# Mutating a nanobody against a DUF424 protein

The target is a DUF424 domain-containing protein from Thermoproteota.

Target sequence: MQEPLVYMKVFEVNGEKLVAICDEEVLGARLKEDKITLYVDPNFYGERLVPLSVALEEAKTATLLNLVGENIVNAAVREGLVHPQAILRVQGVPHAQVIRMTW

Starting nanobody, numbered sequentially along the chain: DVQLVESGGGLVQPGGSLRLSCAASGFTFSFSNMGWFRQAPGKEREFIGAINPNGSLIYYADSEQGRFTISRDNSKNTLYLQMNSLRPEDTAVYYCAKLRGPRVIGPSPDDVDYWGQGTLVTVSS

The two are predicted to dock like this:
């Protein structure tokens, strides 16, 4: 297997599904830039280490996505899950959050 | 029923500290972007800061950076605002807010899905 590995955690509550994914190398990072802080919390992202393709399949069924890192964020853009204009960079590390509209 | 109930407001001297709490119910708190706003007498509601579901991303308004800290405890469905070095200008009703979309960066009142009742903070000598 030659694809990047990513950390993934799946949360299912009240019929909603949140999938948190971060690149392997950013787990545990504490980043701050200007008025923004970003902590890549192992308790939120660090459940399973899986191939990028596996994480992307899980992400396609999520009602909420929380993504950190160049590999997963760029892949999610290529898959149409994340709009490039929604990407926030903190100390160069990209973060994207996708939330489906709820009724 | 969505409910947001703020507590912890009161009278405090300049330079003092206060911790506000917001008890949430009726929605999946652990999946929600949350925020704090305030409204001083005769002014419009002002954004203070916002926090994403797990607290990994926190954003503060320019005027509040460094003095206020937002946190959340998803096991207790509670949002917090720690306020330090309080000034008379901080006198306001403070509102807990459930945010409607994915925007944590610079939300306006129009981005709020549900408001709490508010808790009054008075900073006076």
């Amino acid at each position: 297997m030659q694809e990047p590995l990513v950390y993934m955690k799946v949360f299912e509550v009240n019929g909603e599904k949140l999938v948190a994914i971060c690149d392997e190398e950013v787990l545990g990072a504490r980043l701050k830039e200007d008025k923004i802080t970003l902590y890549v919390d192992p308790n939120f992202y660090g459940e399973r280490l899986v191939p990028l393709s596996v994480a992307l399949e899980e992400a396609k069924t999520a009602t909420l996505l929380n993504l950190v890192g160049e590999n997963i964020v760029n892949a999610a853009v290529r898959e149409g899950l994340v709009h490039p204009q929604a990407i926030l960079r903190v100390q160069g590390v990209p973060h994207a959050q996708v939330i489906r509209m709820t009724w | 029923d969505v409910q947001l109930v703020e507590s912890g407001g009161g009278l405090v001297q300049p330079g003092g500290s206060l911790r506000l709490s917001c008890a949430a119910s009726g929605f999946t708190f652990s999946f929600s972007n949350m925020g704090w706003f305030r409204q001083a007498p005769g002014k419009e509601r002002e954004f203070i800061g916002a926090i994403n579901p797990n607290g990994s991303l926190i954003y503060y308004a320019d005027s509040e950076q460094g003095r206020f800290t937002i946190s959340r405890d998803n096991s207790k469905n509670t949002l917090y605002l720690q306020m330090n070095s309080l000034r008379p200008e901080d006198t306001a009703v403070y509102y807990c807010a459930k945010l409607r979309g994915p925007r944590v960066i610079g939300p306006s009142p129009d981005d709020v899905d549900y408001w709490g009742q508010g808790t009054l903070v008075t900073v006076s000598s």

All structures and outcomes here come from comparing computer predictions, not from measurements.

## Step 1

Problem: What happens when the starting binder takes F31Y in CDR1 and N54V in CDR2?

Solution: The pair underperforms the start in silico and is dropped. Binder Phe31 originally nestles among target Phe11, Val13, Glu16, Lys17, Leu18 and Leu64, while binder Asn54 rests on target Phe44. The variant cannot be placed reliably. A hydroxyl may suit Phe31's largely nonpolar surroundings poorly, but either mutation could be responsible.

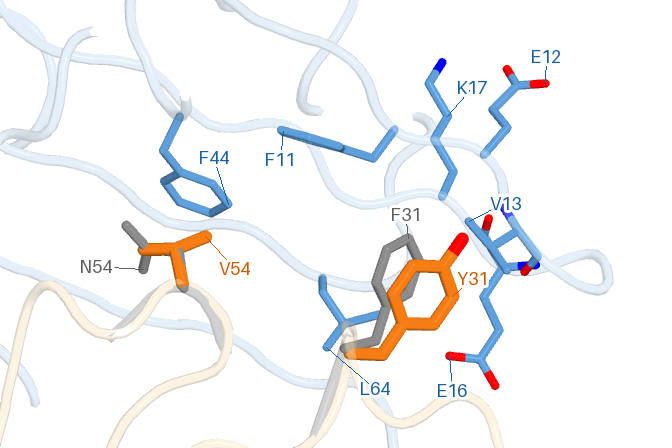
F31Y and N54V overlaid on the earlier pose, with old side chains gray, new ones orange and target residues, including Phe11, Val13 and Phe44, blue. Here and below, any dashes link polar atoms that lie close in one sampled model; the description keeps to bonds found in a majority of the models.

## Step 2

Problem: How does T28I in CDR1 fare alone?

Solution: It underperforms in silico, so threonine stays. Binder Thr28 touches target Val13 and hydrogen-bonds to target Asn14. Isoleucine keeps the branched shape but lacks the hydroxyl, a plausible cost, although its own placement is uncertain.

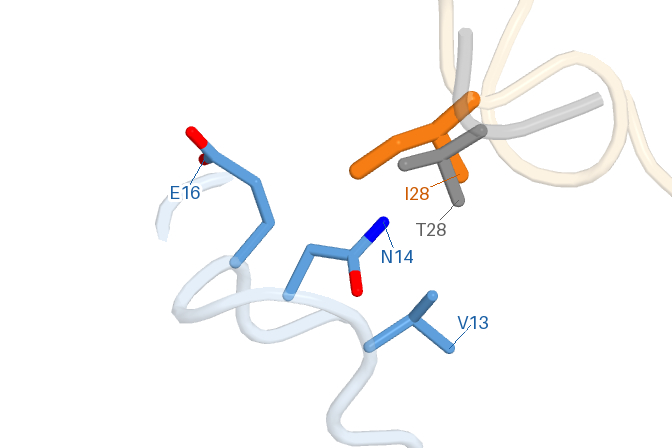
T28I beside target Val13, Asn14 and Glu16.

## Step 3

Problem: What do S56I and I58Q do in CDR2?

Solution: Together they underperform in silico and are discarded. Binder Ser56 and Ile58 form backbone-to-backbone hydrogen bonds with target Tyr39 and Thr37, respectively. Other side chains could in principle preserve such bonds, and without a dependable pose the cause remains unclear.

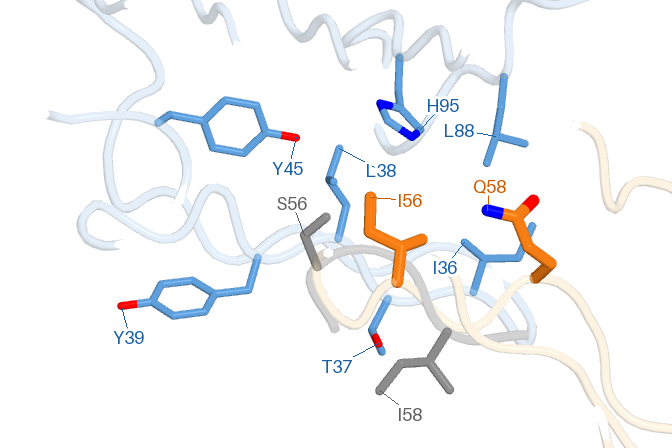
S56I and I58Q near target Thr37, Leu38 and Tyr39.

## Step 4

Problem: What if F31Y is paired with L57Q in CDR2?

Solution: This variant underperforms by a wide margin in silico and is set aside. No trustworthy arrangement replaces the packing of binder Phe31, or that of binder Leu57 against target Leu88. Both mutations add polarity to nonpolar contacts. The steeper fall than in step 1 hints at a cost from glutamine without isolating it.

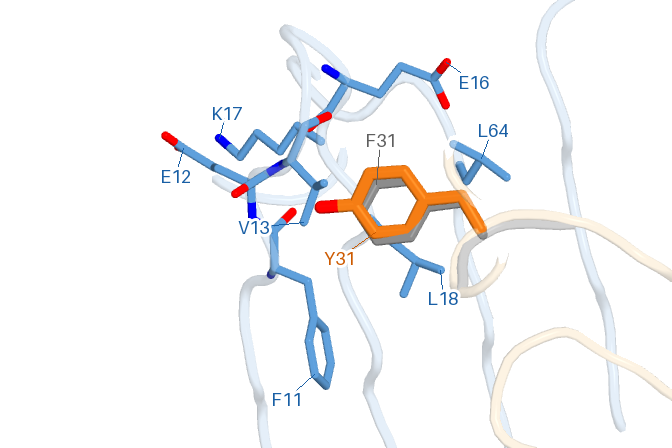
F31Y overlaid on the earlier pose among target Phe11, Val13, Leu18 and Leu64.

## Step 5

Problem: How does F31I alone compare with the running best?

Solution: In silico it underperforms badly, and binder Phe31 is retained. The new complex is too uncertain to read. Since isoleucine is also hydrophobic, the patch around target Phe11 and Leu18 probably favors the particular shape of a flat phenyl ring.

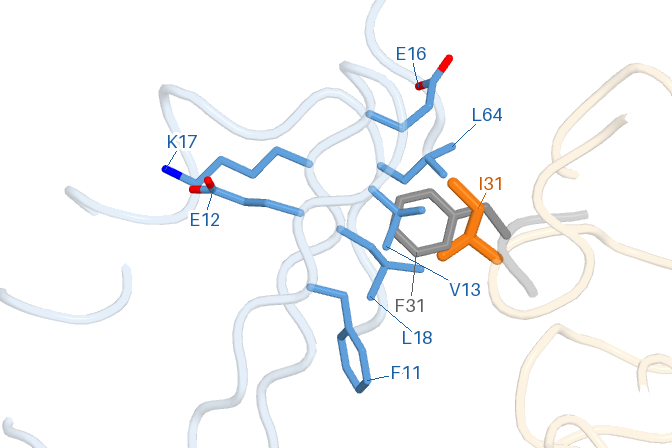
F31I among target Phe11, Val13, Leu18 and Leu64.

## Step 6

Problem: What follows from combining S56I with I58Y in CDR2?

Solution: The pair roughly ties the running best in silico and is not adopted. Backbone bonds to target Tyr39 and Thr37 give way to packing: binder Ile56 meets target Leu38 and His95, and binder Tyr58 meets target Ile36. Binder Leu57, Tyr59 and Pro102 lose packing contacts, so gains and losses may cancel. Comparison with step 3 suggests that, beside Ile56, tyrosine suits position 58 better than glutamine.

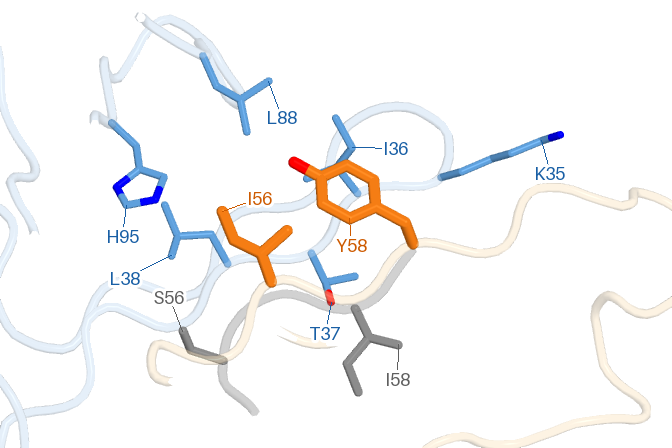
S56I and I58Y near target Ile36, Leu38 and His95, with the old binder overlaid on the new pose.

## Step 7

Problem: How do the neighboring CDR2 mutations S56V and L57S fare?

Solution: They underperform heavily in silico, and neither is kept. Binder Ser56 had bonded to target Tyr39 and binder Leu57 had leaned on target Leu88, but the variant has no convincing placement. Losing leucine's nonpolar bulk would fit step 4, though valine may contribute.

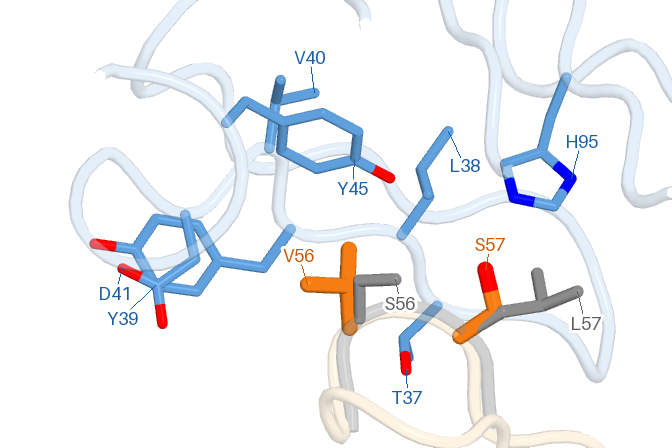
S56V and L57S overlaid on the earlier pose near target Leu38, Tyr39 and His95.

## Step 8

Problem: What is the effect of I58W in CDR2 with P102L in CDR3?

Solution: The result is about level in silico, leaving the start as the running best. Binder Trp58 preserves the backbone bond to target Thr37, suggesting room for a large side chain. Binder Pro102 had a backbone bond to target Gln97 and lay against target Ile99, whereas leucine only grazes Gln97. Target Lys35 loses its packing with binder Tyr59 and its salt bridge with binder Asp62, at little apparent net cost.

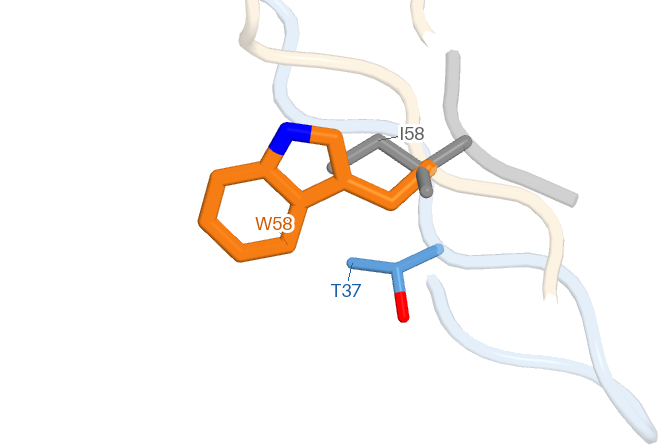
I58W beside target Thr37.

## Step 9

Problem: What do P53N in CDR2 and I105V in CDR3 do together?

Solution: They outperform the start in silico, giving a new running best. Binder Pro53 only brushed target Leu18 and Gln97, while asparagine hydrogen-bonds to target Asn66. Binder Val105 keeps isoleucine's contact with target Leu88 but loses Ile36, and binder Pro102 shifts its packing from target Ile99 to Gln97. The new polar bond is a plausible cause, but neither mutation is tested alone.

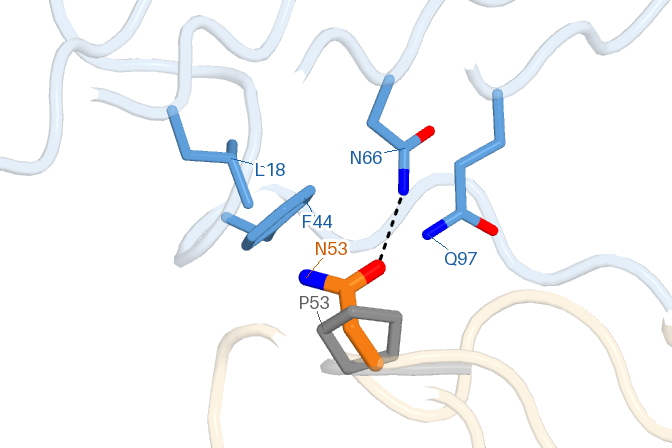
P53N among target Leu18, Phe44, Asn66 and Gln97.

## Step 10

Problem: How does the running best respond to T28Y in CDR1 and G101L in CDR3?

Solution: The variant underperforms sharply in silico and is dropped. Tyrosine replaces the compact threonine that met target Val13 and Asn14, and leucine replaces a glycine that scarcely reached target Ile99. Either larger side chain might crowd the interface, but the predicted complex is too doubtful to tell.

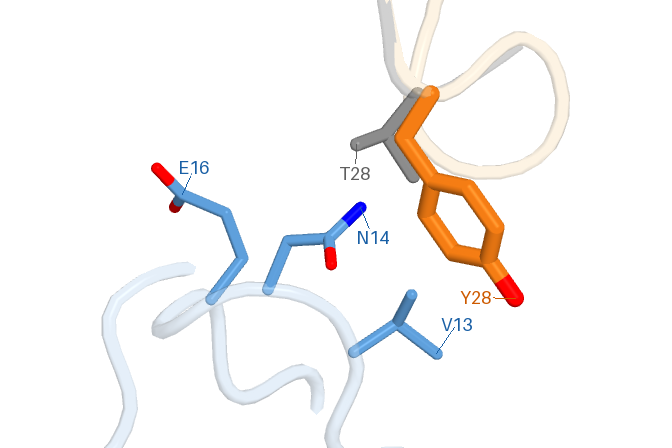
T28Y beside target Val13, Asn14 and Glu16.

## Step 11

Problem: What comes of F31K in CDR1 with N53T in CDR2?

Solution: Both are rejected, as the pair greatly underperforms in silico. Lysine puts a charge where binder Phe31 covered a largely nonpolar patch, and threonine removes the amide of binder Asn53, the partner of target Asn66. Either could hurt, and no reliable pose shows the new contacts.

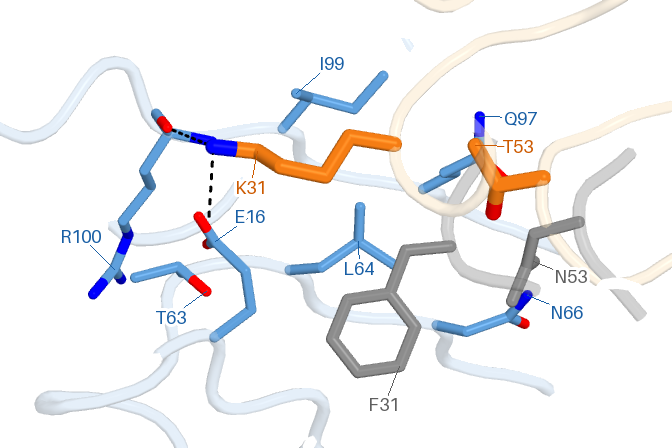
F31K and N53T with target Glu16, Leu64, Asn66 and Gln97.

## Step 12

Problem: What does N52D alone do in CDR2?

Solution: It outperforms the running best by a wide margin in silico and is carried forward. Binder Asn52 made only glancing contact with target Asn66, His95 and Gln97, whereas aspartate hydrogen-bonds to Asn66. Binder Ser56 gains a bond to the backbone of target Tyr39, while binder Phe31 loses touch with target Leu64. A carboxylate is a stronger acceptor than the similarly sized amide, which may help seat the loop.

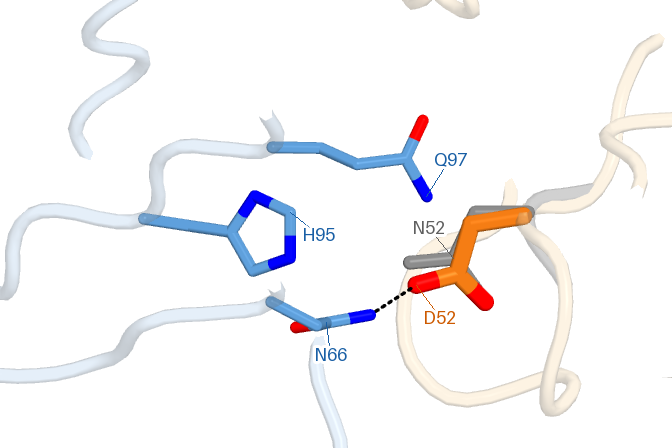
N52D near target Asn66, His95 and Gln97.

## Step 13

Problem: How do G101L and G106P fare together in CDR3?

Solution: The pair outperforms in silico and joins the running best. Binder Leu101 lies against target Gln97 and Ile99, where glycine offered almost nothing. Binder Arg103 gains a bond to the backbone of target Ala86, binder Glu64 gains a backbone bond to target Lys35, and binder Phe31 regains target Leu64. Binder Tyr59, Pro102 and Val105 give up some packing.

Position 106 has no lasting target contact before or after, though proline may stiffen the loop, so the credit cannot be divided. Leucine's acceptance here casts suspicion on T28Y in step 10.

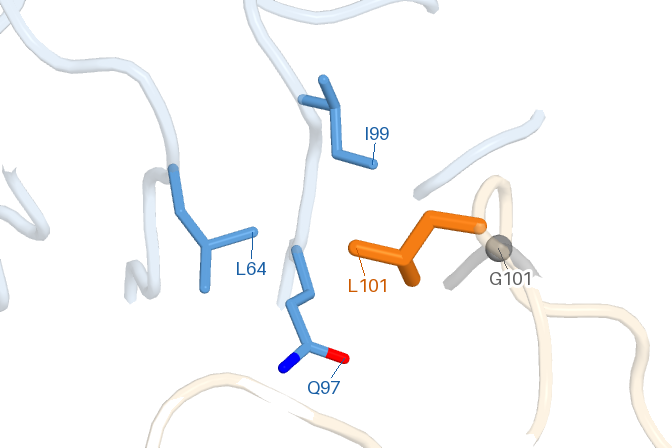
G101L near target Leu64, Gln97 and Ile99.

## Step 14

Problem: What is the effect of L57N alone in CDR2?

Solution: Asparagine underperforms leucine in silico and is not kept. Binder Leu57 now sits among target Ile36, Leu38, Leu88 and His95. Asparagine retains only His95 and adds a bond to the backbone of target Thr37. Binder Leu101 and Arg103 lose contacts, and binder Asp62 approaches the like-charged target Asp34. The new bonding apparently cannot repay the lost hydrophobic packing, consistent with steps 4 and 7.

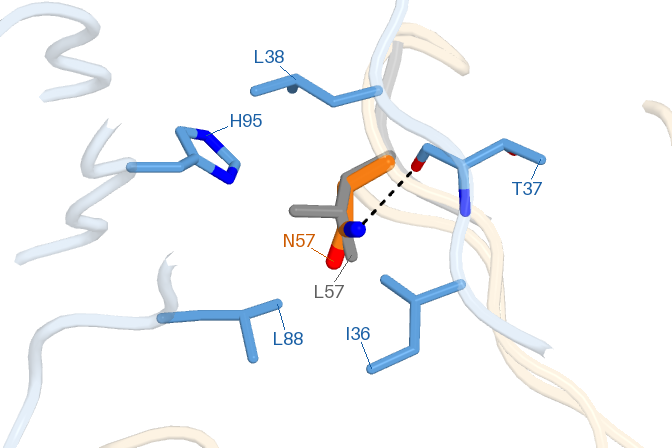
L57N among target Ile36, Thr37, Leu38, Leu88 and His95.

## Step 15

Problem: What happens with D52V and I58A in CDR2?

Solution: In silico they underperform by a large margin, and the running best stands. Binder Val52 touches target His95 and Gln97 but loses the bond to Asn66. Binder Ala58 keeps the backbone bond to target Thr37. Binder Asn54 and Ser56 pick up target Tyr45, while hydrogen bonds to target Tyr39, Lys35 and Ala86 are lost. Given step 12, losing aspartate is the likelier cause, though alanine may add to it.

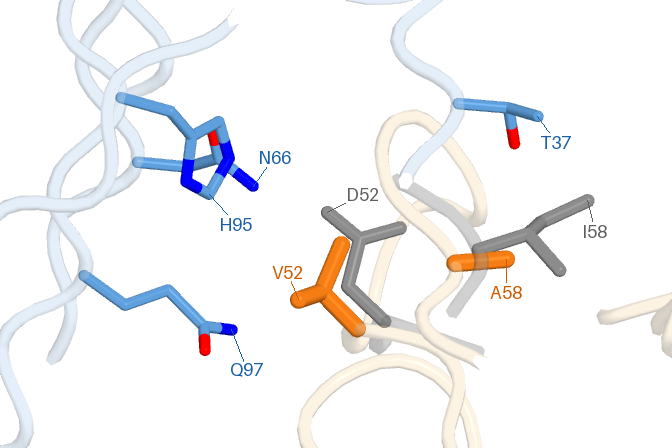
D52V and I58A with target Thr37, Asn66, His95 and Gln97.

## Step 16

Problem: How do L101G and R103N in CDR3 compare with the running best?

Solution: They underperform it severely in silico and are discarded. Glycine gives up leucine's packing against target Gln97 and Ile99. Binder Arg103 had hydrogen-bonded to target Ala86 and His95 and lain along Leu88, whereas the shorter asparagine makes no stable contact. Binder Glu64 also loses target Lys35. Renewed packing of binder Pro102 against target Gln97 seems too little to compensate, and each mutation's share is unknown.

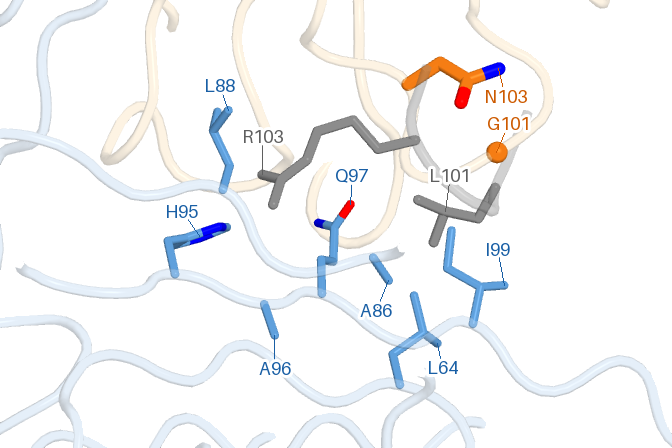
L101G and R103N near target Ala86, Leu88, His95, Gln97 and Ile99.

## What the predictions favor

The overall best design comes from step 13. It carries N52D, P53N, G101L, I105V and G106P, and far outperforms the start in silico, with a confidently predicted interface.

Final sequence: DVQLVESGGGLVQPGGSLRLSCAASGFTFSFSNMGWFRQAPGKEREFIGAIDNNGSLIYYADSEQGRFTISRDNSKNTLYLQMNSLRPEDTAVYYCAKLRLPRVVPPSPDDVDYWGQGTLVTVSS

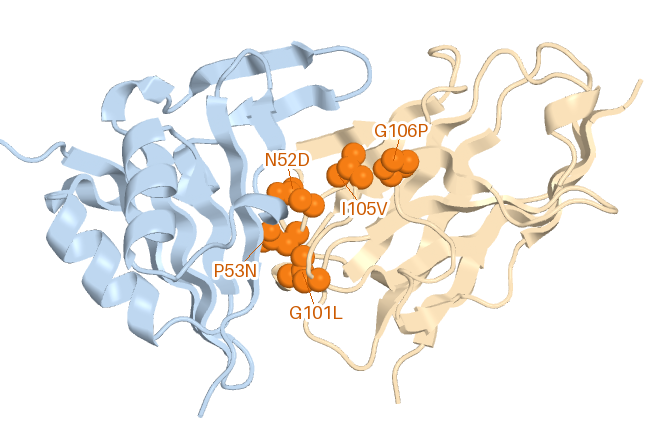
The final complex, with the target pale blue, the binder pale orange and side chains that differ from the start as orange spheres.

In CDR1, the predictions favor phenylalanine at 31, against the patch around target Phe11 and Leu18, and a small, hydrogen-bonding threonine at 28.

In CDR2, they favor polar partners for target Asn66 and Gln97: aspartate at 52, the clearest single gain, alongside asparagine at 53. Leucine at 57 fills the hydrophobic site by target Ile36, Leu38 and Leu88. Binder positions 56, 58 and 60 pair through their backbones with target Tyr39, Thr37 and Lys35, and 58 appears to accept large aromatic side chains.

In CDR3, they favor leucine at 101 against target Ile99, and a long, hydrogen-bond-donating arginine at 103 reaching target Ala86 and His95, although the evidence for both comes from paired mutations.

The predictions argue against replacing the binder's Phe31 ring, putting bulkier side chains at 28, making 57 polar, removing the carboxylate at 52, or shortening 101 and 103 together.